User: The target is a YCII-related domain-containing protein from Chloroflexota.

Target sequence: MSYEGKVQLTGLIVVTPDQVAEGDRLFAGHAEWMSKTHHRSGPKALLAYTVAKQPEIVDGEPTGNTVFTLTEIYETAAGPEDHLKQAGESWDDWISGKFQNWMASGVNSITAISSPIVRSLW

Starting binder: SYEFMRRELERFMRIFEASPKIRERFYDEVERFFERNGDGPDSDFTASDLSFFIQELIRLVREERRR

Co-folded model of the target and the binder:
């Protein structure tokens, strides 16, 4: 399936070793919450969802930190907008601030919440 | 809406126990955003606008916590 013209949410979050278990817990809950709440058809549809993690490597060397990468693909920009609205309504770790505090206590983070997809092979 | 964004961002300030300095700086940034964009109380803004302010707040809190 080609995603050209769809919209991508990307989060990249670097955390210390003592934060990894909480990251695993947060993203397990995030995936479960999204599977139960997000649209699967229409302009807000979630088309793809992945979470990956790997060691942080700088100049060929592990730093000891871990990089979590979140990727979500939506039918249109209405998807990420609905995603944020729903998080404030029903995602407990977002409402309580546990996810935001986890990010703020980490090493670094970048989020590109609504990126038009300019190339897709399939 | 403006009111939804203001409410969410103020909630994050409480969650982070943000200092008065962070609160003042962040409030100034939000006001400048709406002045630059000519927004009224009911002006539309994108998920990217909200994400920008959330990421900026997280960055400021991270910076303060490193001290």
């Amino acid at each position: 399936m080609s995603y050209e013209g769809k919209v991508q949410l990307t989060g990249l979050i670097v955390v210390t070793p003592d934060q990894v278990a909480e990251g695993d817990r947060l993203f397990a809950g995030h995936a479960e919450w999204m599977s139960k709440t997000h649209h699967r058809s229409g302009p807000k549809a979630l088309l793809a969802y992945t979470v990956a993690k790997q060691p942080e490597i700088v100049d060929g060397e592990p730093t000891g930190n871990t990089v979590f990468t979140l990727t979500e693909i939506y039918e249109t920009a209405a998807g990420p907008e609905d995603h944020l609205k729903q998080a404030g309504e029903s995602w407990d770790d977002w409402i309580s601030g546990k996810f935001q505090n986890w990010m703020a206590s980490g090493v670094n983070s970048i989020t590109a919440i609504s990126s038009p997809i300019v190339r897709s092979l399939w | 809406s403006y009111e939804f964004m203001r409410r969410e961002l103020e909630r994050f300030m409480r969650i982070f126990e943000a200092s008065p300095k962070i609160r003042e700086r962040f409030y100034d940034e939000v006001e400048r955003f709406f002045e630059r964009n000519g927004d009224g109380p009911d002006s539309d803004f994108t998920a990217s606008d909200l994400s920008f302010f959330i990421q900026e707040l997280i960055r400021l809190v991270r910076e303060e916590r490193r001290r």

Reply: All structures and effects described here come from computation, not from experiment.

User: The binder's Phe12, in helix 1, rests against the target's Trp94 and Gln100. Is asparagine in place of Phe12 a gain-of-affinity mutation?

Reply: Yes, predicted affinity improves greatly, and this mutant becomes the running best. Asn12 hydrogen-bonds to the target's Gln100, whose amide may prefer a polar partner to an aromatic ring. Elsewhere, the binder's Ile15 reaches target Ser96, while its Arg62 loses a bond to the backbone of target Gly106.

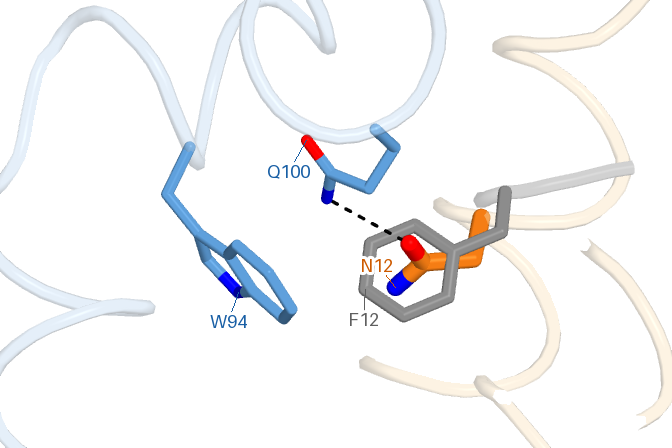
Asparagine (orange) in place of Phe12 (gray), with target Trp94 and Gln100 (blue). Throughout, dashed lines are the polar contacts of just the one model drawn; the description keeps to bonds found in a majority of the models.

User: A turn along, binder Phe16 touches target Gln100, Asn101 and Ala104. Might a mutant with isoleucine in place of Phe16 bind more poorly?

Reply: Yes, much poorer binding is expected, and no reliable pose emerges. Isoleucine branches right beside the backbone, which may fit this helical site badly.

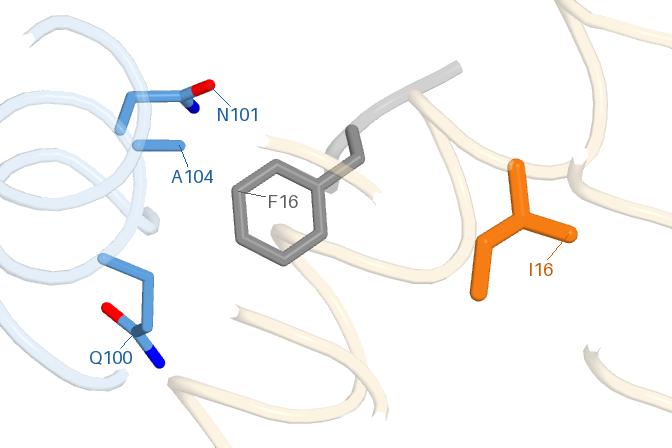
Isoleucine in place of Phe16, overlaid on the earlier pose, with target Gln100, Asn101 and Ala104.

User: In helix 3, binder Leu50 lies against target Leu84. Is valine in place of Leu50 an upgrade over the running best?

Reply: No, it's a predicted sideways move, so leucine stays. Valine still meets target Leu84, as the binder's Phe4 now does, perhaps offsetting the shorter side chain. Binder Arg11 loses its bond to the backbone of target Trp94.

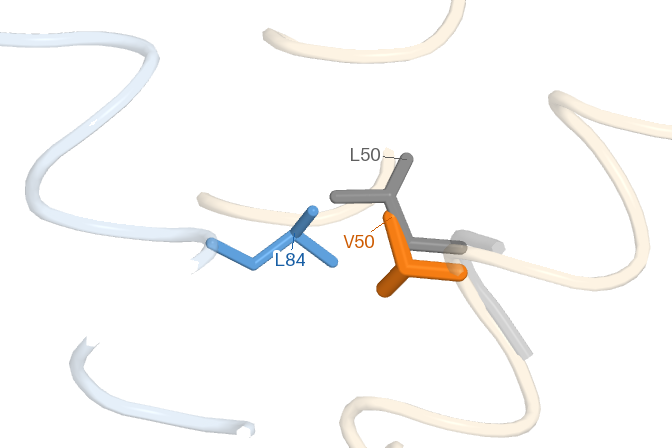
Valine in place of Leu50, with target Leu84.

User: Binder Ser48, in helix 3, only grazes target Ile113 and Ser114. Is threonine in place of Ser48 enhancing, neutral or detrimental?

Reply: Neutral for computed affinity, and it isn't kept. Threonine skims the same loop, so its extra methyl group apparently finds little to hold.

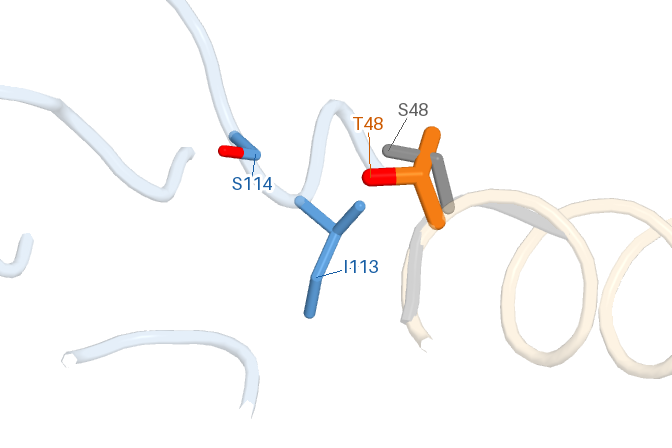
Threonine in place of Ser48, with target Ile113 and Ser114.

User: Binder Arg62, in helix 3, hydrogen-bonds to the target's Ser109 and Met103 backbone and touches its Ala104 and Asn108. What does tyrosine in place of Arg62 do to affinity?

Reply: It lowers predicted affinity sharply, leaving the binder's placement uncertain. A rigid ring probably cannot reproduce the bonds made by arginine's long, flexible side chain.

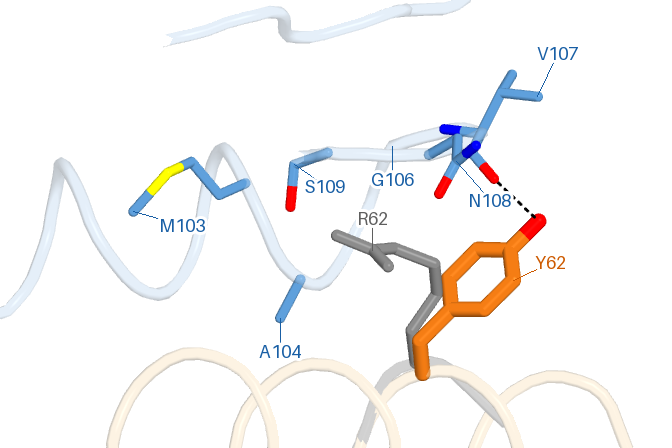
Tyrosine in place of Arg62, with target Met103, Ala104, Asn108 and Ser109.

User: Any binding benefit from threonine in place of that same Arg62?

Reply: None; it's a large predicted liability. Thr62 bonds only to the backbone of target Ala104, and is probably too short to span the site as arginine does. A new bond from binder Arg11 to the backbone of target Gly88 doesn't compensate.

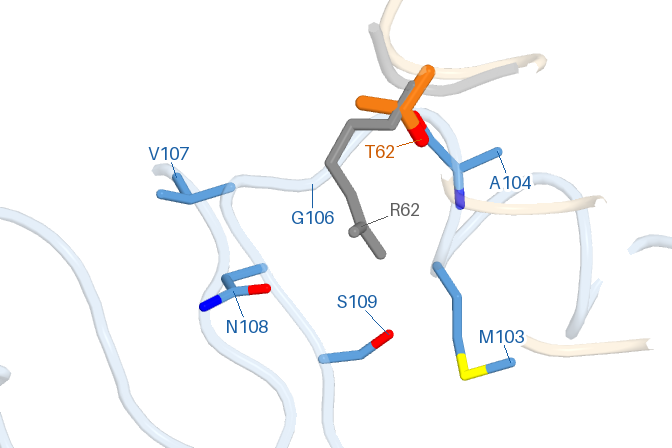
Threonine in place of Arg62, with target Met103, Ala104, Asn108 and Ser109.

User: Binder Ile58, in helix 3, sits against target Met103 and Ala104. Do phenylalanine in place of Ile58 and glutamine in place of Arg62 together gain affinity?

Reply: No, predicted affinity falls steeply, with no dependable pose. The ring may crowd the target's helix, or glutamine may lack arginine's reach and bonding capacity; their effects can't be separated.

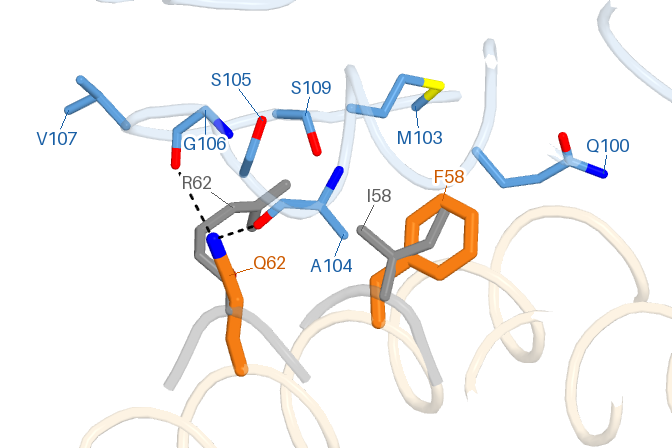
Phenylalanine in place of Ile58 and glutamine in place of Arg62, with target Met103, Ala104 and Ser109.

User: Back to binder Phe16, against target Gln100, Asn101 and Ala104. Might leucine in place of Phe16 weaken binding?

Reply: No, better binding is expected, and this becomes the running best. Leu16 still touches target Gln100 and Asn101. The binder's Ile15 backbone now bonds to target Asn101, and its Ile58 reaches target Gln100, though its Val61 leaves target Ala104. Leucine, smaller than phenylalanine and branched farther out than isoleucine, may let the helices settle closer.

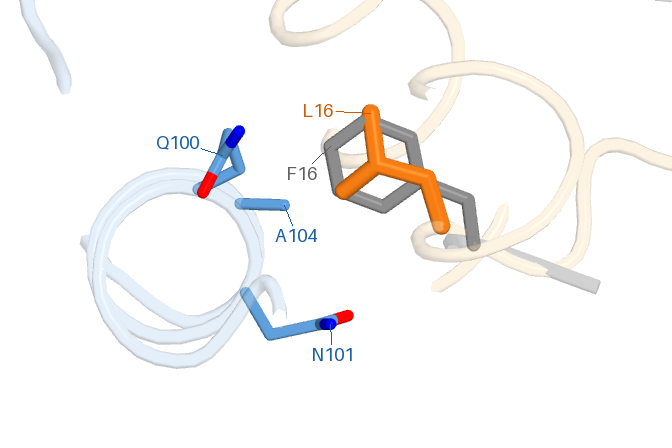
Leucine in place of Phe16, with target Gln100, Asn101 and Ala104.

User: Besides that backbone bond, binder Ile15 contacts target Gly97 and Gln100. Binder Arg66, ending helix 3, touches target Val107 and bonds to the backbone there and at Gly106. Is valine in place of Ile15, with serine in place of Arg66, an upgrade?

Reply: Yes, a predicted upgrade, and both join the running best. Val15 nestles against target Ser96 and Gly97 and keeps the backbone bond, while binder Val61 regains target Ala104. Ser66 makes no lasting contact, so Arg66's bonds seem dispensable. Valine may fit the target's loop better, but neither mutation can be credited alone.

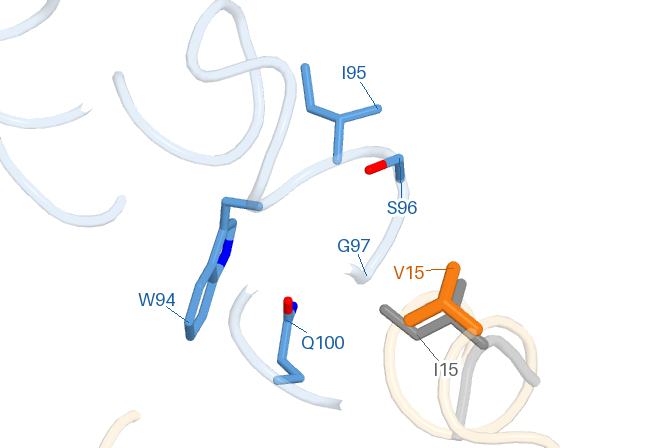
Valine in place of Ile15, with target Ser96, Gly97 and Gln100.

User: Binder Ser48 still just brushes target Ile113 and Ser114. How would you classify asparagine in place of Ser48?

Reply: Neutral in the predictions, so serine stays. Asn48 bonds to the backbone of target Ser114, but at the interface's edge that may merely replace a bond to water.

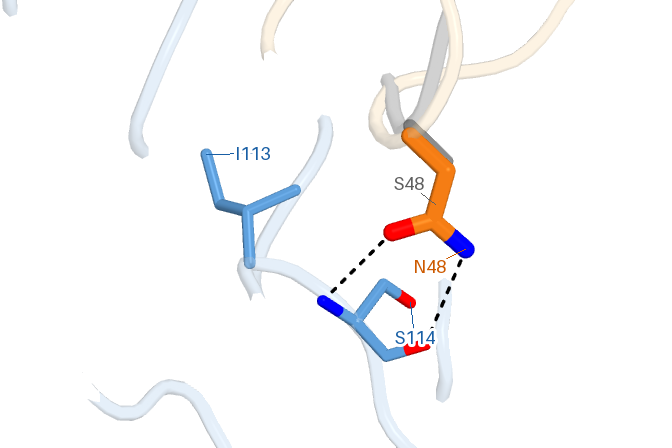
Asparagine in place of Ser48, with target Ile113 and Ser114.

User: Binder Glu8, in helix 1, hardly reaches target Gly88 and Trp94. What does phenylalanine in place of Glu8 do to affinity?

Reply: It lowers modelled affinity. Phe8 leans on target Trp94, but binder Ile58 loses target Gln100. The bulky ring may nudge the binder out of its better position.

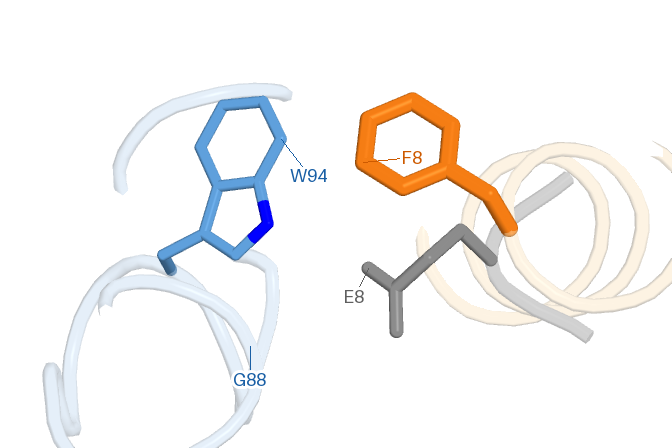
Phenylalanine in place of Glu8, with target Gly88 and Trp94.

User: Binder Leu16 contacts target Gln100 and Asn101. Any benefit from phenylalanine in place of both Glu8 and Leu16?

Reply: None; the pair is a severe predicted liability, without a trustworthy pose. The drop exceeds that for Phe8 alone, again suggesting that position 16 prefers leucine to a ring.

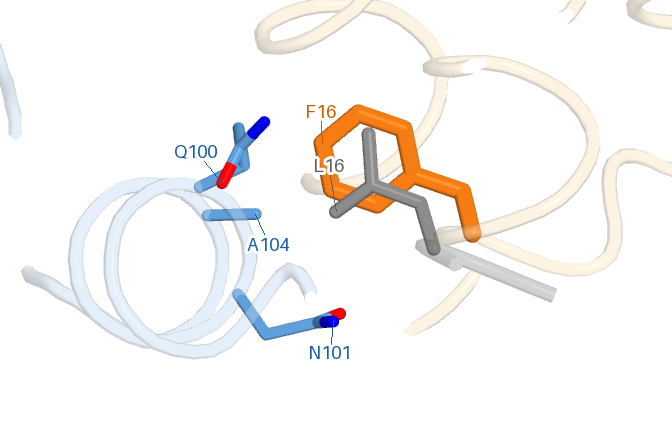
Phenylalanine in place of Leu16, with target Gln100, Asn101 and Ala104.

User: The binder's Asp44, in a loop, has no stable target contact, and its Ser51, in helix 3, touches target Ile113. Do glutamate in place of Asp44 and methionine in place of Ser51 gain affinity?

Reply: No, predicted affinity is about the same, and neither is kept. Glu44 remains unengaged, while Met51 spreads across target Leu84, Thr111 and Ile113. The contacts don't explain why this brings no gain.

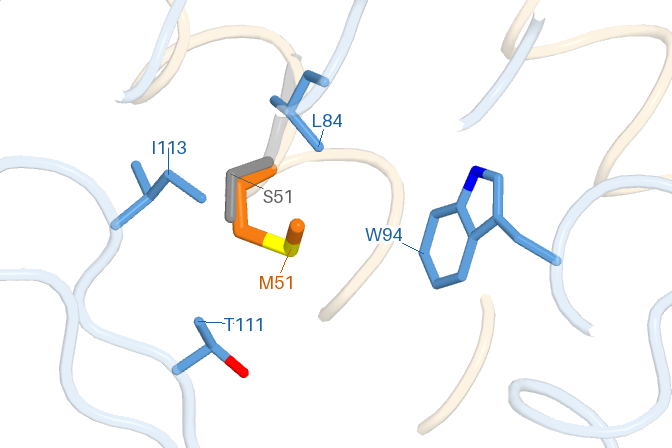
Methionine in place of Ser51, with target Leu84, Trp94, Thr111 and Ile113.

User: Binder Val15 and Leu16 cover target Ser96, Gly97, Gln100 and Asn101. Might alanine in place of Val15, with asparagine in place of Leu16, weaken binding?

Reply: Yes, far weaker binding is expected, and the binder can't be placed with confidence. Shrinking one side chain and making its neighbour polar probably strips away useful nonpolar surface, though either could be responsible.

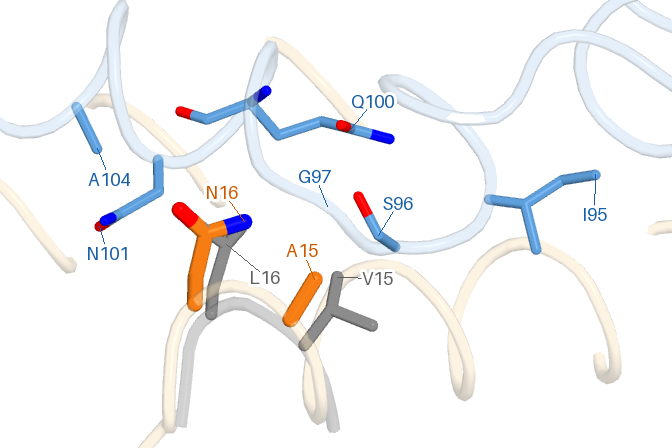
Alanine in place of Val15 and asparagine in place of Leu16, with target Ser96, Gly97, Gln100 and Asn101.

User: Binder Gln55, in helix 3, rests on target Thr111. Is asparagine in place of Gln55 an upgrade?

Reply: No, it's computed to be a sideways move, and glutamine stays. The shorter Asn55 scarcely reaches target Thr111, suggesting that this contact contributes little.

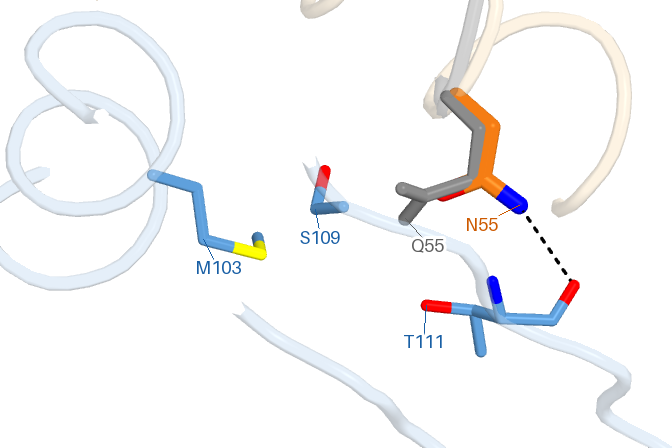
Asparagine in place of Gln55, with target Met103, Ser109 and Thr111.

User: Binder Arg11, in helix 1, bonds to the backbone of target Trp94, while binder Arg62 still bridges target Met103 and Ser109. How would you classify tryptophan in place of Arg11 plus lysine in place of Arg62?

Reply: Detrimental to predicted affinity. Trp11 touches target Ile95 and bonds to its backbone. Lys62 contacts target Ala104 and Val107, with its bonds shifted to the target backbone at Gly106 and Val107. Binder Val61 loses target Ala104, and binder Arg65 loses its bond to target Ser105. Positive charge alone may not replace Arg62, but the tryptophan could share the blame.

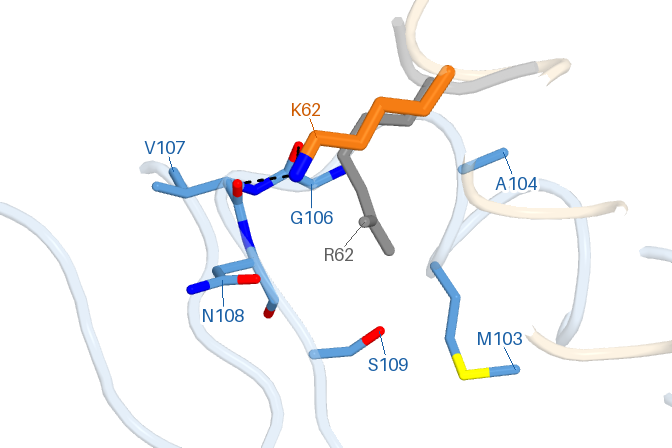
Lysine in place of Arg62, with target Met103, Gly106, Val107 and Ser109.

User: Which design is best overall?

Reply: The one with asparagine in place of Phe12, valine in place of Ile15, leucine in place of Phe16 and serine in place of Arg66. It is predicted to bind far better than the start, with a confidently modelled interface.

Final binder: SYEFMRRELERNMRVLEASPKIRERFYDEVERFFERNGDGPDSDFTASDLSFFIQELIRLVREERSR

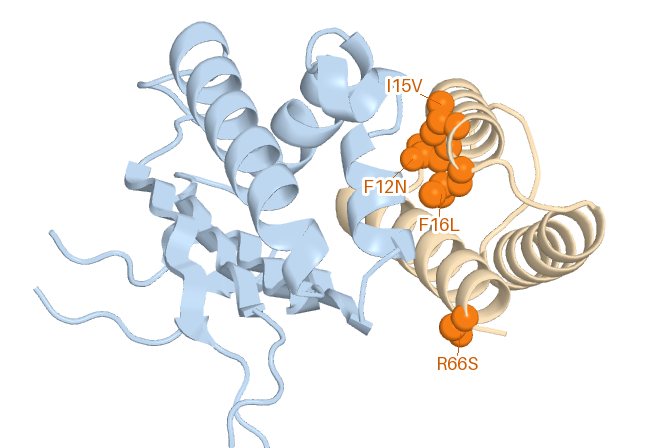
The final complex, with the target pale blue, the binder pale orange and the mutated side chains as orange spheres.

User: What does this target want from a binder?

Reply: On binder helix 1, the predictions favor a small polar amide at 12 to bond with target Gln100, and moderate aliphatic side chains, valine at 15 and leucine at 16, against the target from Ser96 to Asn101.

On helix 3, they favor arginine at 62, bridging the target's Met103 backbone and Ser109. The binder's nonpolar Leu50, Ile54, Ile58 and Val61 cover target Leu84, Trp94, Met103 and Ala104, and its Arg65 bonds to target Asn101 and Ser105, though of these only Leu50 is varied alone. Binder positions 44, 48, 50, 51 and 55 tolerate the mutations tried, without gain.

The predictions argue against replacing Arg62, putting phenylalanine at 8, 12 or 16, using isoleucine at 16, or pairing alanine at 15 with asparagine at 16.